Reshaping a minibinder against YybR

One leucine, set in a helix of the HTH-type transcriptional regulator YybR, meets side chains from several different helices of our starting minibinder. YybR is the target, and the binder has 92 residues. All structures and outcomes here come from model predictions, and none from experiment.

Target sequence: MDLPTPPQQPGTSADCRPISQMLGRIGDKWTIMTITMLLDGPKRFNELRRAIGGISQQMLTRTLRALENDGLVSRRVYPTIPPQVEYSLTTLGKSLAEPLTQLTAWVLQNIAEVERNRSKAADSSVD

Starting binder: GKKEREIVDFEFNGKKYQVLLKKKKIKKFEKILEAIIKLAESDPYKGFAEEIVEIIASPDGRKIVLNRIKKAKTPEEKAKAAMLKILVIALQ

Predicted structure:
Amino acid sequence: MDLPTPPQQPGTSADCRPISQMLGRIGDKWTIMTITMLLDGPKRFNELRRAIGGISQQMLTRTLRALENDGLVSRRVYPTIPPQVEYSLTTLGKSLAEPLTQLTAWVLQNIAEVERNRSKAADSSVD
Amino acid sequence: GKKEREIVDFEFNGKKYQVLLKKKKIKKFEKILEAIIKLAESDPYKGFAEEIVEIIASPDGRKIVLNRIKKAKTPEEKAKAAMLKILVIALQ
Repeated sequence: MDLPTPPQQPGTSADCRPISQMLGRIGDKWTIMTITMLLDGPKRFNELRRAIGGISQQMLTRTLRALENDGLVSRRVYPTIPPQVEYSLTTLGKSLAEPLTQLTAWVLQNIAEVERNRSKAADSSVD
Repeated sequence: GKKEREIVDFEFNGKKYQVLLKKKKIKKFEKILEAIIKLAESDPYKGFAEEIVEIIASPDGRKIVLNRIKKAKTPEEKAKAAMLKILVIALQ
């Protein structure tokens, strides 16, 4: 999900809106948690809800639908009695694992500097 | 038979570790370890950095992370467990 920096006119063309919407969805807390919990294989709805923790059924349903619409998650119905439904990452969805790993490493590497900067800003505000 | 896996030796906080990695994961592991070492340079994170190393080098790392996911109650604990899962999965 590398957005080029050279276009410095976001919002002057409708072409940027799908990119911005996708970045917003990927940055959503529940989207990241759902993808993370599916990294190790398919899961049923209630398995996902328990693994994520603190997510409502309505929110997980919405998250999974959005991920399906984006082609990041697939739903599979197994012909058992009763039918079993599993969610899994598509090949495209699995490709997000590496960007997530890189982002995690970036946070680990830089969080102390980020927090020092936040402390400086807060002190300047207080004056 | 296959030469897909190697034992990687490393040291962190004066303690020696061995981790068994697929050959294609070694560069990724080195990048992650560099980030953890940098994290450990900051006092509030030194203990957390050590915890990450213990988990990613452990043959039981997946099991440990699954337990953390089950037990996590606060938003901070949940975020930590998710981050640990990302790292452990990345190194399989």

That leucine is the target's Leu108. The binder's first helix lies near it, while its fourth runs past the target's Met33, Thr36, Asp40, Thr101 and Thr104. Every substitution is made in the binder, and each mutant is built from and compared with the running best, initially the starting design.

Introduce Thr74Ser and Ile89Leu and what you get is a predicted improvement in binding. Loop position 74 has no steady target contact either way, and Leu89, in the fourth helix, rests against the target's Leu39 and Asp40 as isoleucine did. The contacts do not explain the gain. Both substitutions are carried forward.

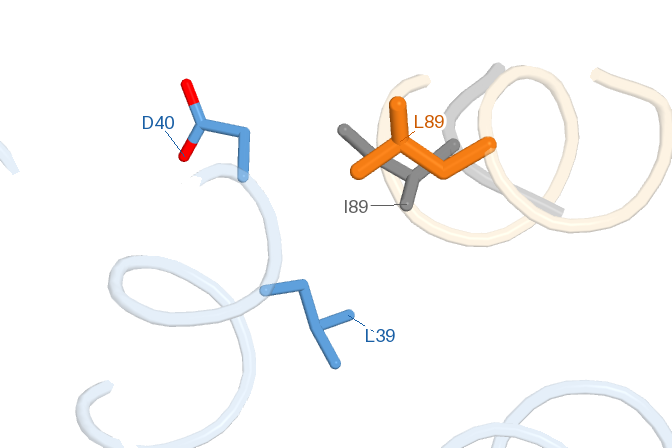
Ile89Leu beside the target's Leu39 and Asp40, with the old side chain gray, the new one orange and target residues blue. Here and below, any dashes link polar atoms that lie close in one sampled model; the description keeps to bonds found in a majority of the models.

The model says Leu39Ala, Pro44Glu, Pro75Asp and Ala82Met together strengthen the interface. In the fourth helix, Asp75 gains a salt bridge to the target's Lys29, and the longer Met82 reaches Thr36 as well as Met33. Ala39 still touches the target's Leu108, now joined by the binder's Phe48. These gains plausibly outweigh placing Glu44 near the target's like-charged Glu115. This mutant becomes the running best.

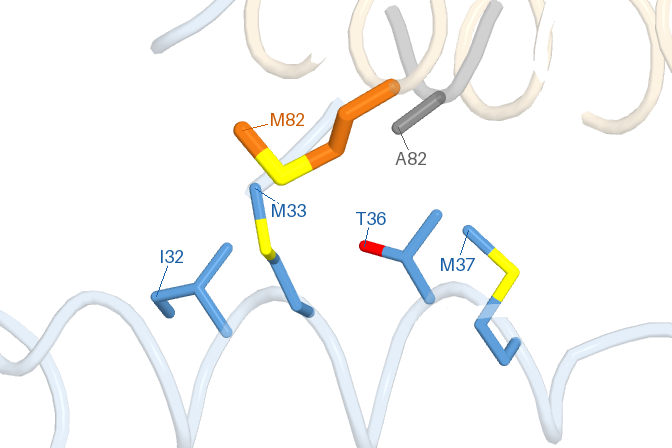
Ala82Met with the target's Met33 and Thr36.

Should Ala35Asp, Asp75Arg, Met82Leu and Lys85Gly be adopted, the target is expected to be held far more weakly. No reliable arrangement of the complex emerges, so explanations are tentative. Arginine would bring positive charge toward the target's Lys29, glycine gives up a salt bridge to its Asp40, and Asp35 puts a charge where alanine fitted against its Ala105, Leu108 and Gln109. None is kept.

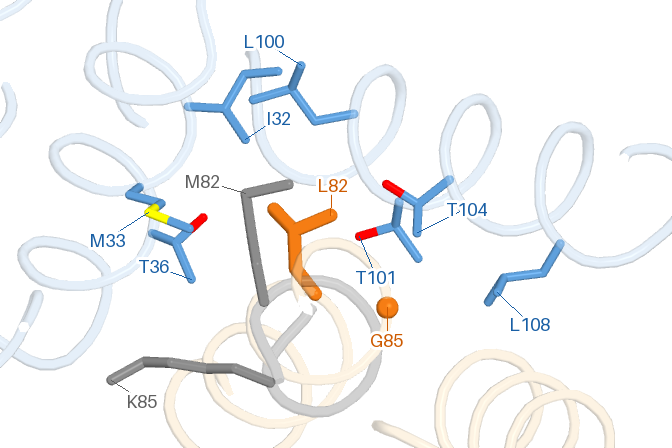
Met82Leu and Lys85Gly with the target's Met33 and Thr36.

Evaluated next, Ala35Ile with Ile86Ser is predicted to bind far more weakly than the running best. Again the model cannot place the binder with confidence. Isoleucine may crowd position 35 in the first helix, while small, polar serine would poorly replace Ile86 against the target's Thr36, Leu100 and Thr101. The pair is dropped.

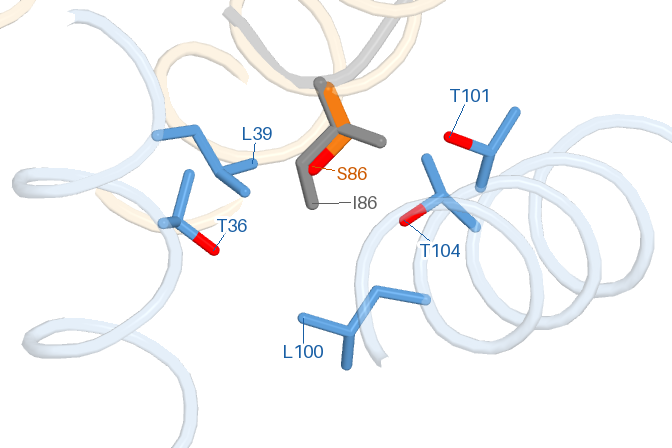
Ile86Ser with the target's Thr36, Leu100 and Thr101.

In simulations of the complex, the Tyr45Phe and Ile86Met mutant is predicted to bind far less favorably than the running best. Phe45, in a loop, still lies against the target's Ile111, Ala112 and Glu115, but lacks the hydroxyl that hydrogen-bonded to Glu115. Met86 keeps isoleucine's partners and adds the target's Leu39. The lost bond or the more flexible methionine could be responsible, and neither substitution stays.

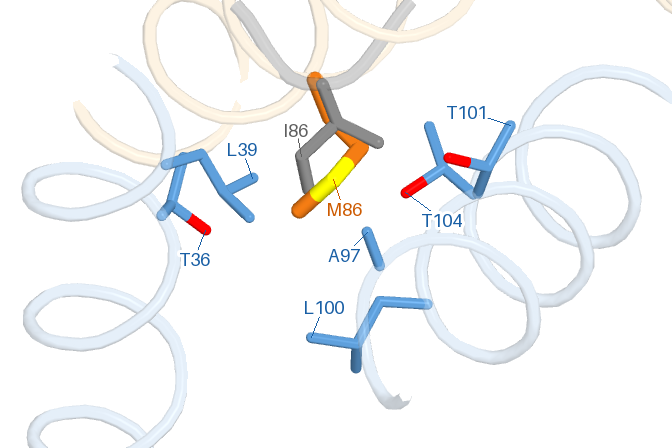
Ile86Met with the target's Thr36, Leu39, Leu100 and Thr101.

Scoring Lys28His with Tyr45Asp suggests much poorer predicted binding. His28, in the first helix, loses lysine's salt bridge to the target's Glu98. Asp45 gives up tyrosine's packing and hydrogen bond and sets a negative charge beside the target's Glu115, where repulsion is likely. The running best stands.

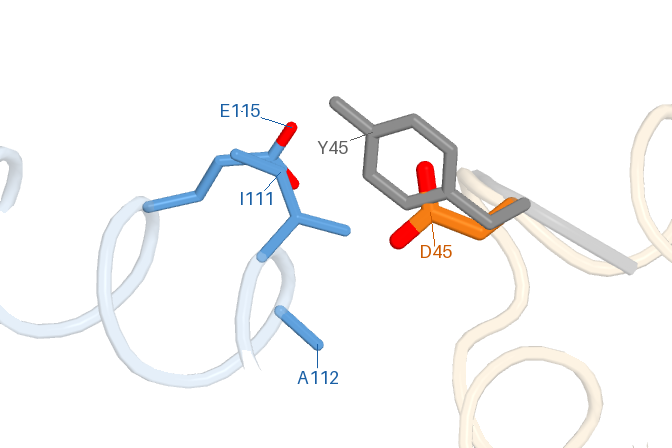
Tyr45Asp with the target's Ile111, Ala112 and Glu115.

Introduce Glu44Lys and Leu89Ile and predicted binding hardly shifts. Lys44 turns a like-charge encounter with the target's Glu115 into a salt bridge, and Ile89 keeps leucine's partners. The bridge may be worth little on a loop, or reverting position 89 may offset it. Neither is carried forward.

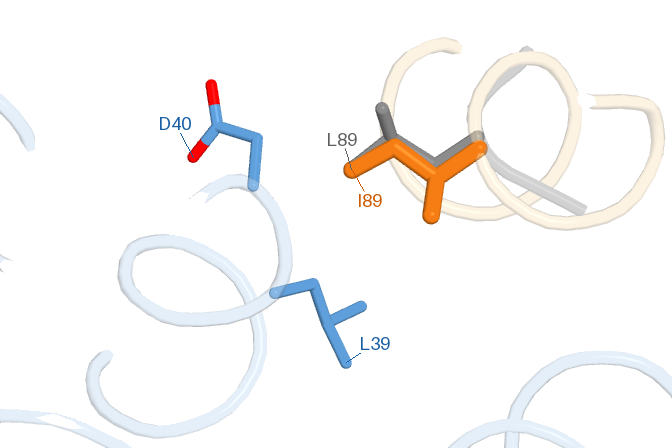
Leu89Ile with the target's Leu39 and Asp40.

The model says Ile36Gln with Glu44Ala greatly weakens the interface, and it finds no trustworthy placement for the binder. Ile36, in the first helix, had leaned on the target's Leu108, a hydrophobic partner ill suited to glutamine's amide. That seems a likelier cause than removing Glu44 from beside a like charge. Both are discarded.

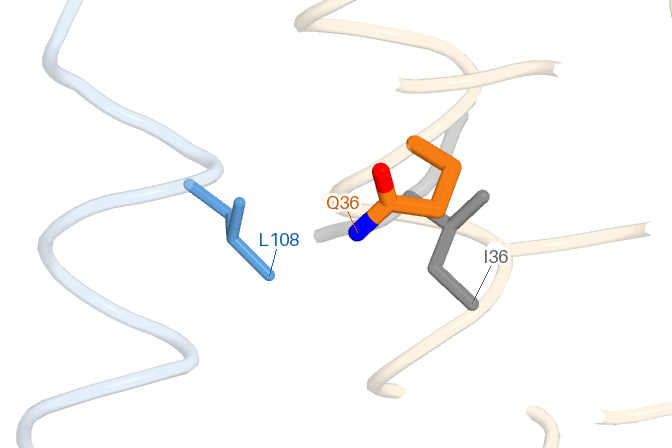
Ile36Gln with the target's Leu108.

Should Ile36Thr, Tyr45Leu, Arg62Phe and Asp75Pro be adopted, the predicted hold on the target will be weaker. Thr36 only grazes the target's Leu108, Leu45 retains just Ile111 of tyrosine's partners, and Pro75 forfeits the bridge to Lys29. Phe62, in the third helix, settles against the target's Asp40, apparently without making up the losses. The mutant is set aside.

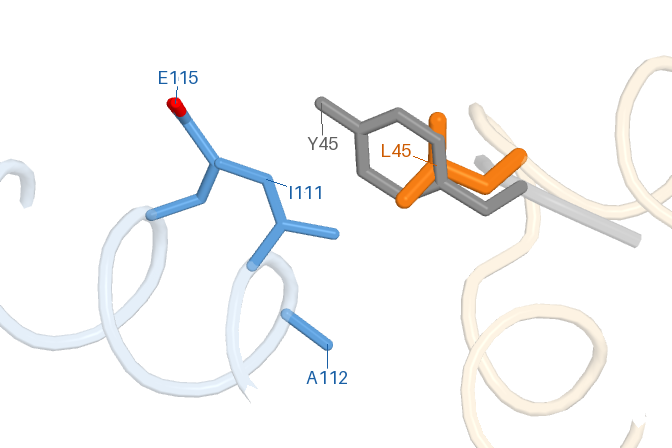
Tyr45Leu with the target's Ile111, Ala112 and Glu115.

Lys28Ala with Lys78Arg, once evaluated, is predicted to bind about as strongly as the running best. Ala28 cannot bridge to the target's Glu98. Arg78, in the fourth helix, still touches the target's Gly53 but loses the hydrogen bond to its backbone. Neither polar link looks essential, although the running best keeps both lysines.

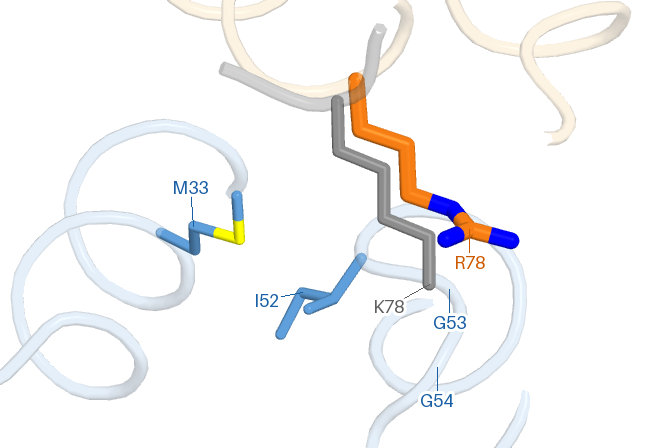
Lys78Arg with the target's Ile52 and Gly53.

In simulations, the mutant carrying Lys28Arg, Ile69Asn, Met82Gln and Lys85Trp is predicted to bind less favorably. Arg28 preserves the bridge to the target's Glu98, and Gln82 and Trp85 both hydrogen-bond to its Thr36. However, Asn69, in the third helix, merely brushes the target's Met37 and Ala51, where isoleucine packed, and the bridge from position 85 to Asp40 disappears. New hydrogen bonds may not repay those losses, and nothing is retained.

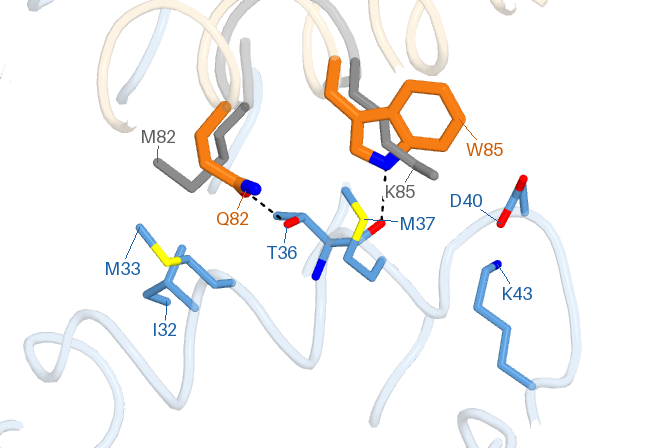
Lys85Trp and Met82Gln with the target's Met33, Thr36, Met37 and Asp40.

Scoring Ser42Glu with Leu87Ile suggests poorer binding in the modelled complex. Glu42, in a loop, gains packing on the target's Ala112 and a salt bridge to its Arg116, while Ile87, in the fourth helix, touches Thr104 as leucine did. The contacts leave the decline unexplained, though isoleucine's branching near the backbone generally suits helices less well. The pair is dropped.

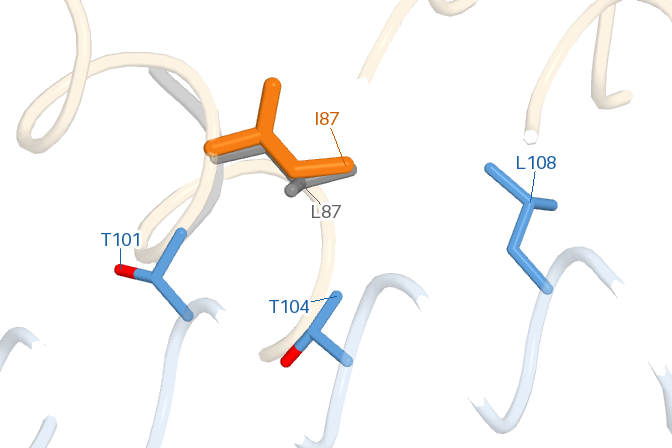
Leu87Ile with the target's Thr101, Thr104 and Leu108.

Introduce Phe48Met, Ile86Phe, Leu87Glu and Leu89Met and the prediction is a steep decline in binding. The binder's placement becomes uncertain. A ring at 86 may be too bulky against the target's Thr36, Leu100 and Thr101, and Glu87 would put a charge where leucine covered its Thr104. No single substitution can be blamed, and none stays.

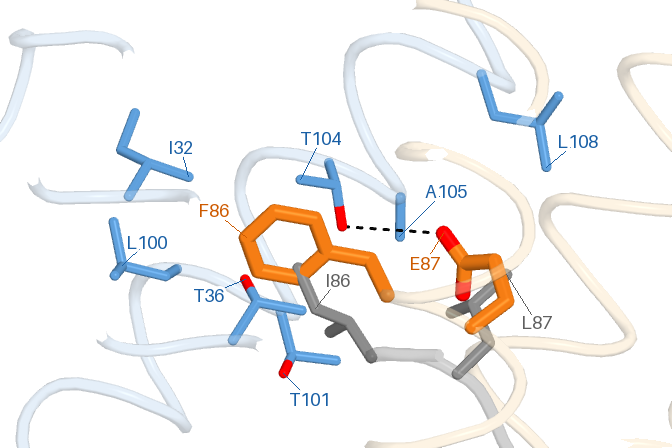
Ile86Phe and Leu87Glu with the target's Thr36, Leu100, Thr101 and Thr104.

The model says Ala35Leu with Ala90Asp severely weakens the interface, leaving no dependable structure to inspect. Both alanines sat against the same target helix, Ala35 at Ala105, Leu108 and Gln109, and Ala90 at Thr101. Larger side chains may keep the helices from approaching closely. The alanines remain.

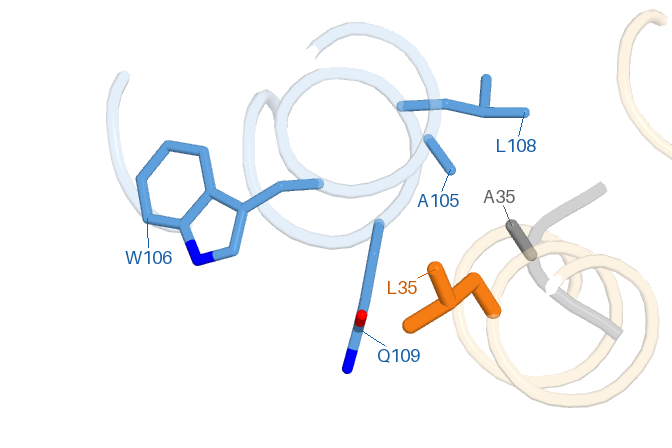
Ala35Leu with the target's Ala105, Leu108 and Gln109.

Should Phe48Tyr and Ile52Ala be adopted in the second helix, the target is expected to be held more weakly. Tyr48 still meets the target's Leu108, but Ala52 no longer does so steadily. Thinner hydrophobic cover is a plausible cause, though the added hydroxyl may also matter. The running best is unchanged.

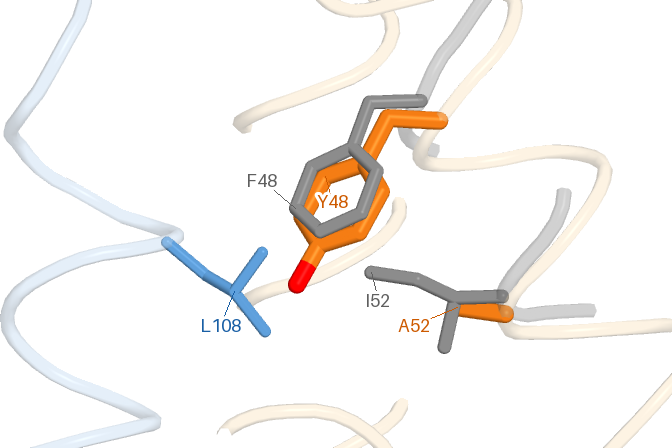
Phe48Tyr and Ile52Ala with the target's Leu108.

Evaluated together, Leu66Lys and Lys85Phe give a mutant predicted to bind more strongly than the running best. Phe85 lies across the target's Thr36, Met37 and Asp40, giving up lysine's bridge to Asp40. Lys66, in the third helix, supplies that bridge from a position that had no steady contact, though it too sits near the target's Lys43. The binder's Arg62 and Lys78 also gain hydrogen bonds to the target's backbone. The pair seems to add a ring's packing while preserving the charge pairing, and this mutant becomes the running best.

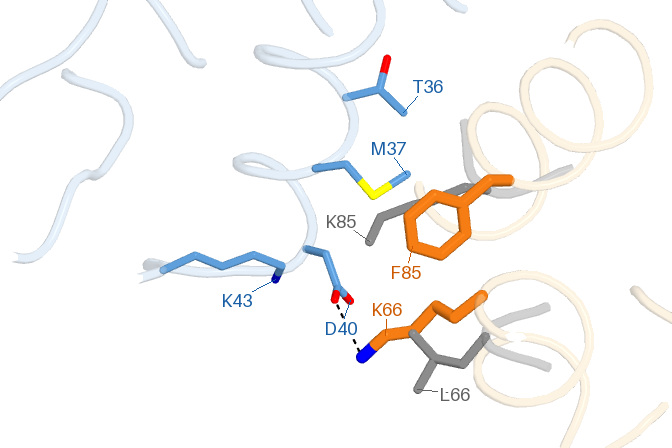
Lys85Phe and Leu66Lys with the target's Thr36, Met37, Asp40 and Lys43.

In simulations, the Lys38Arg, Phe48Gln, Ile86Met and Leu89Ile mutant is predicted to bind far less favorably. Arg38 keeps lysine's contact with the target's Gln109, but Gln48 leaves Leu108, Met86 trades Thr101 for Leu39, and Ile89 loses Asp40. Packing appears to loosen on both target helices, and the mutant is discarded.

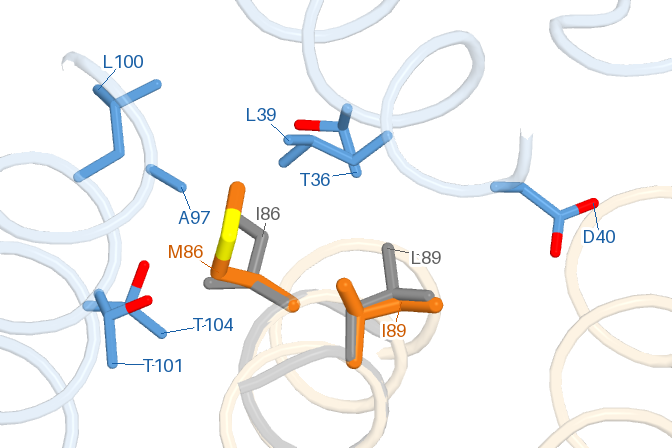
Ile86Met and Leu89Ile with the target's Thr36, Leu39, Asp40 and Thr101.

The best design overall carries Leu39Ala, Pro44Glu, Leu66Lys, Thr74Ser, Pro75Asp, Ala82Met, Lys85Phe and Ile89Leu. It is predicted to bind far better than the start, with a confidently modelled interface.

Final binder: GKKEREIVDFEFNGKKYQVLLKKKKIKKFEKILEAIIKAAESDEYKGFAEEIVEIIASPDGRKIVKNRIKKAKSDEEKAKAMMLFILVLALQ

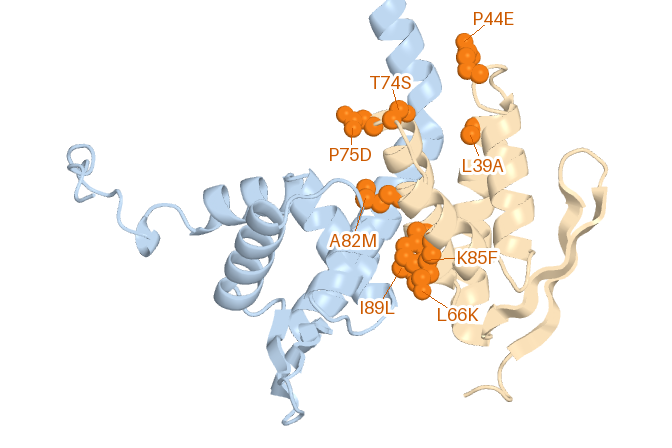
The whole final complex, with the target pale blue, the binder pale orange and side chains that differ from the start as orange spheres.

Because substitutions always came in groups, preferences at single positions remain inferences. The predictions favor a hydrophobic fourth helix, with Met82 and Phe85 over the target's Met33, Thr36 and Met37, Ile86 against its Thr36, Leu100 and Thr101, and leucines at 87 and 89. They favor surrounding the target's Leu108 with the binder's Ile36, Phe48, Ile52 and Met83, keeping Ile69 on its Met37, and leaving alanines at 35 and 90.

Around this core, the predictions favor Tyr45 for its ring and its hydrogen bond to the target's Glu115, an acid at 75 facing Lys29, and basic side chains at 62 and 66 facing Asp40. Additional salt bridges from the loop at 42 and 44 bring no evident benefit. The predictions disfavor enlarging Ala35 or Ala90, replacing Ile86 or Tyr45, and putting polar or charged side chains into the hydrophobic contacts.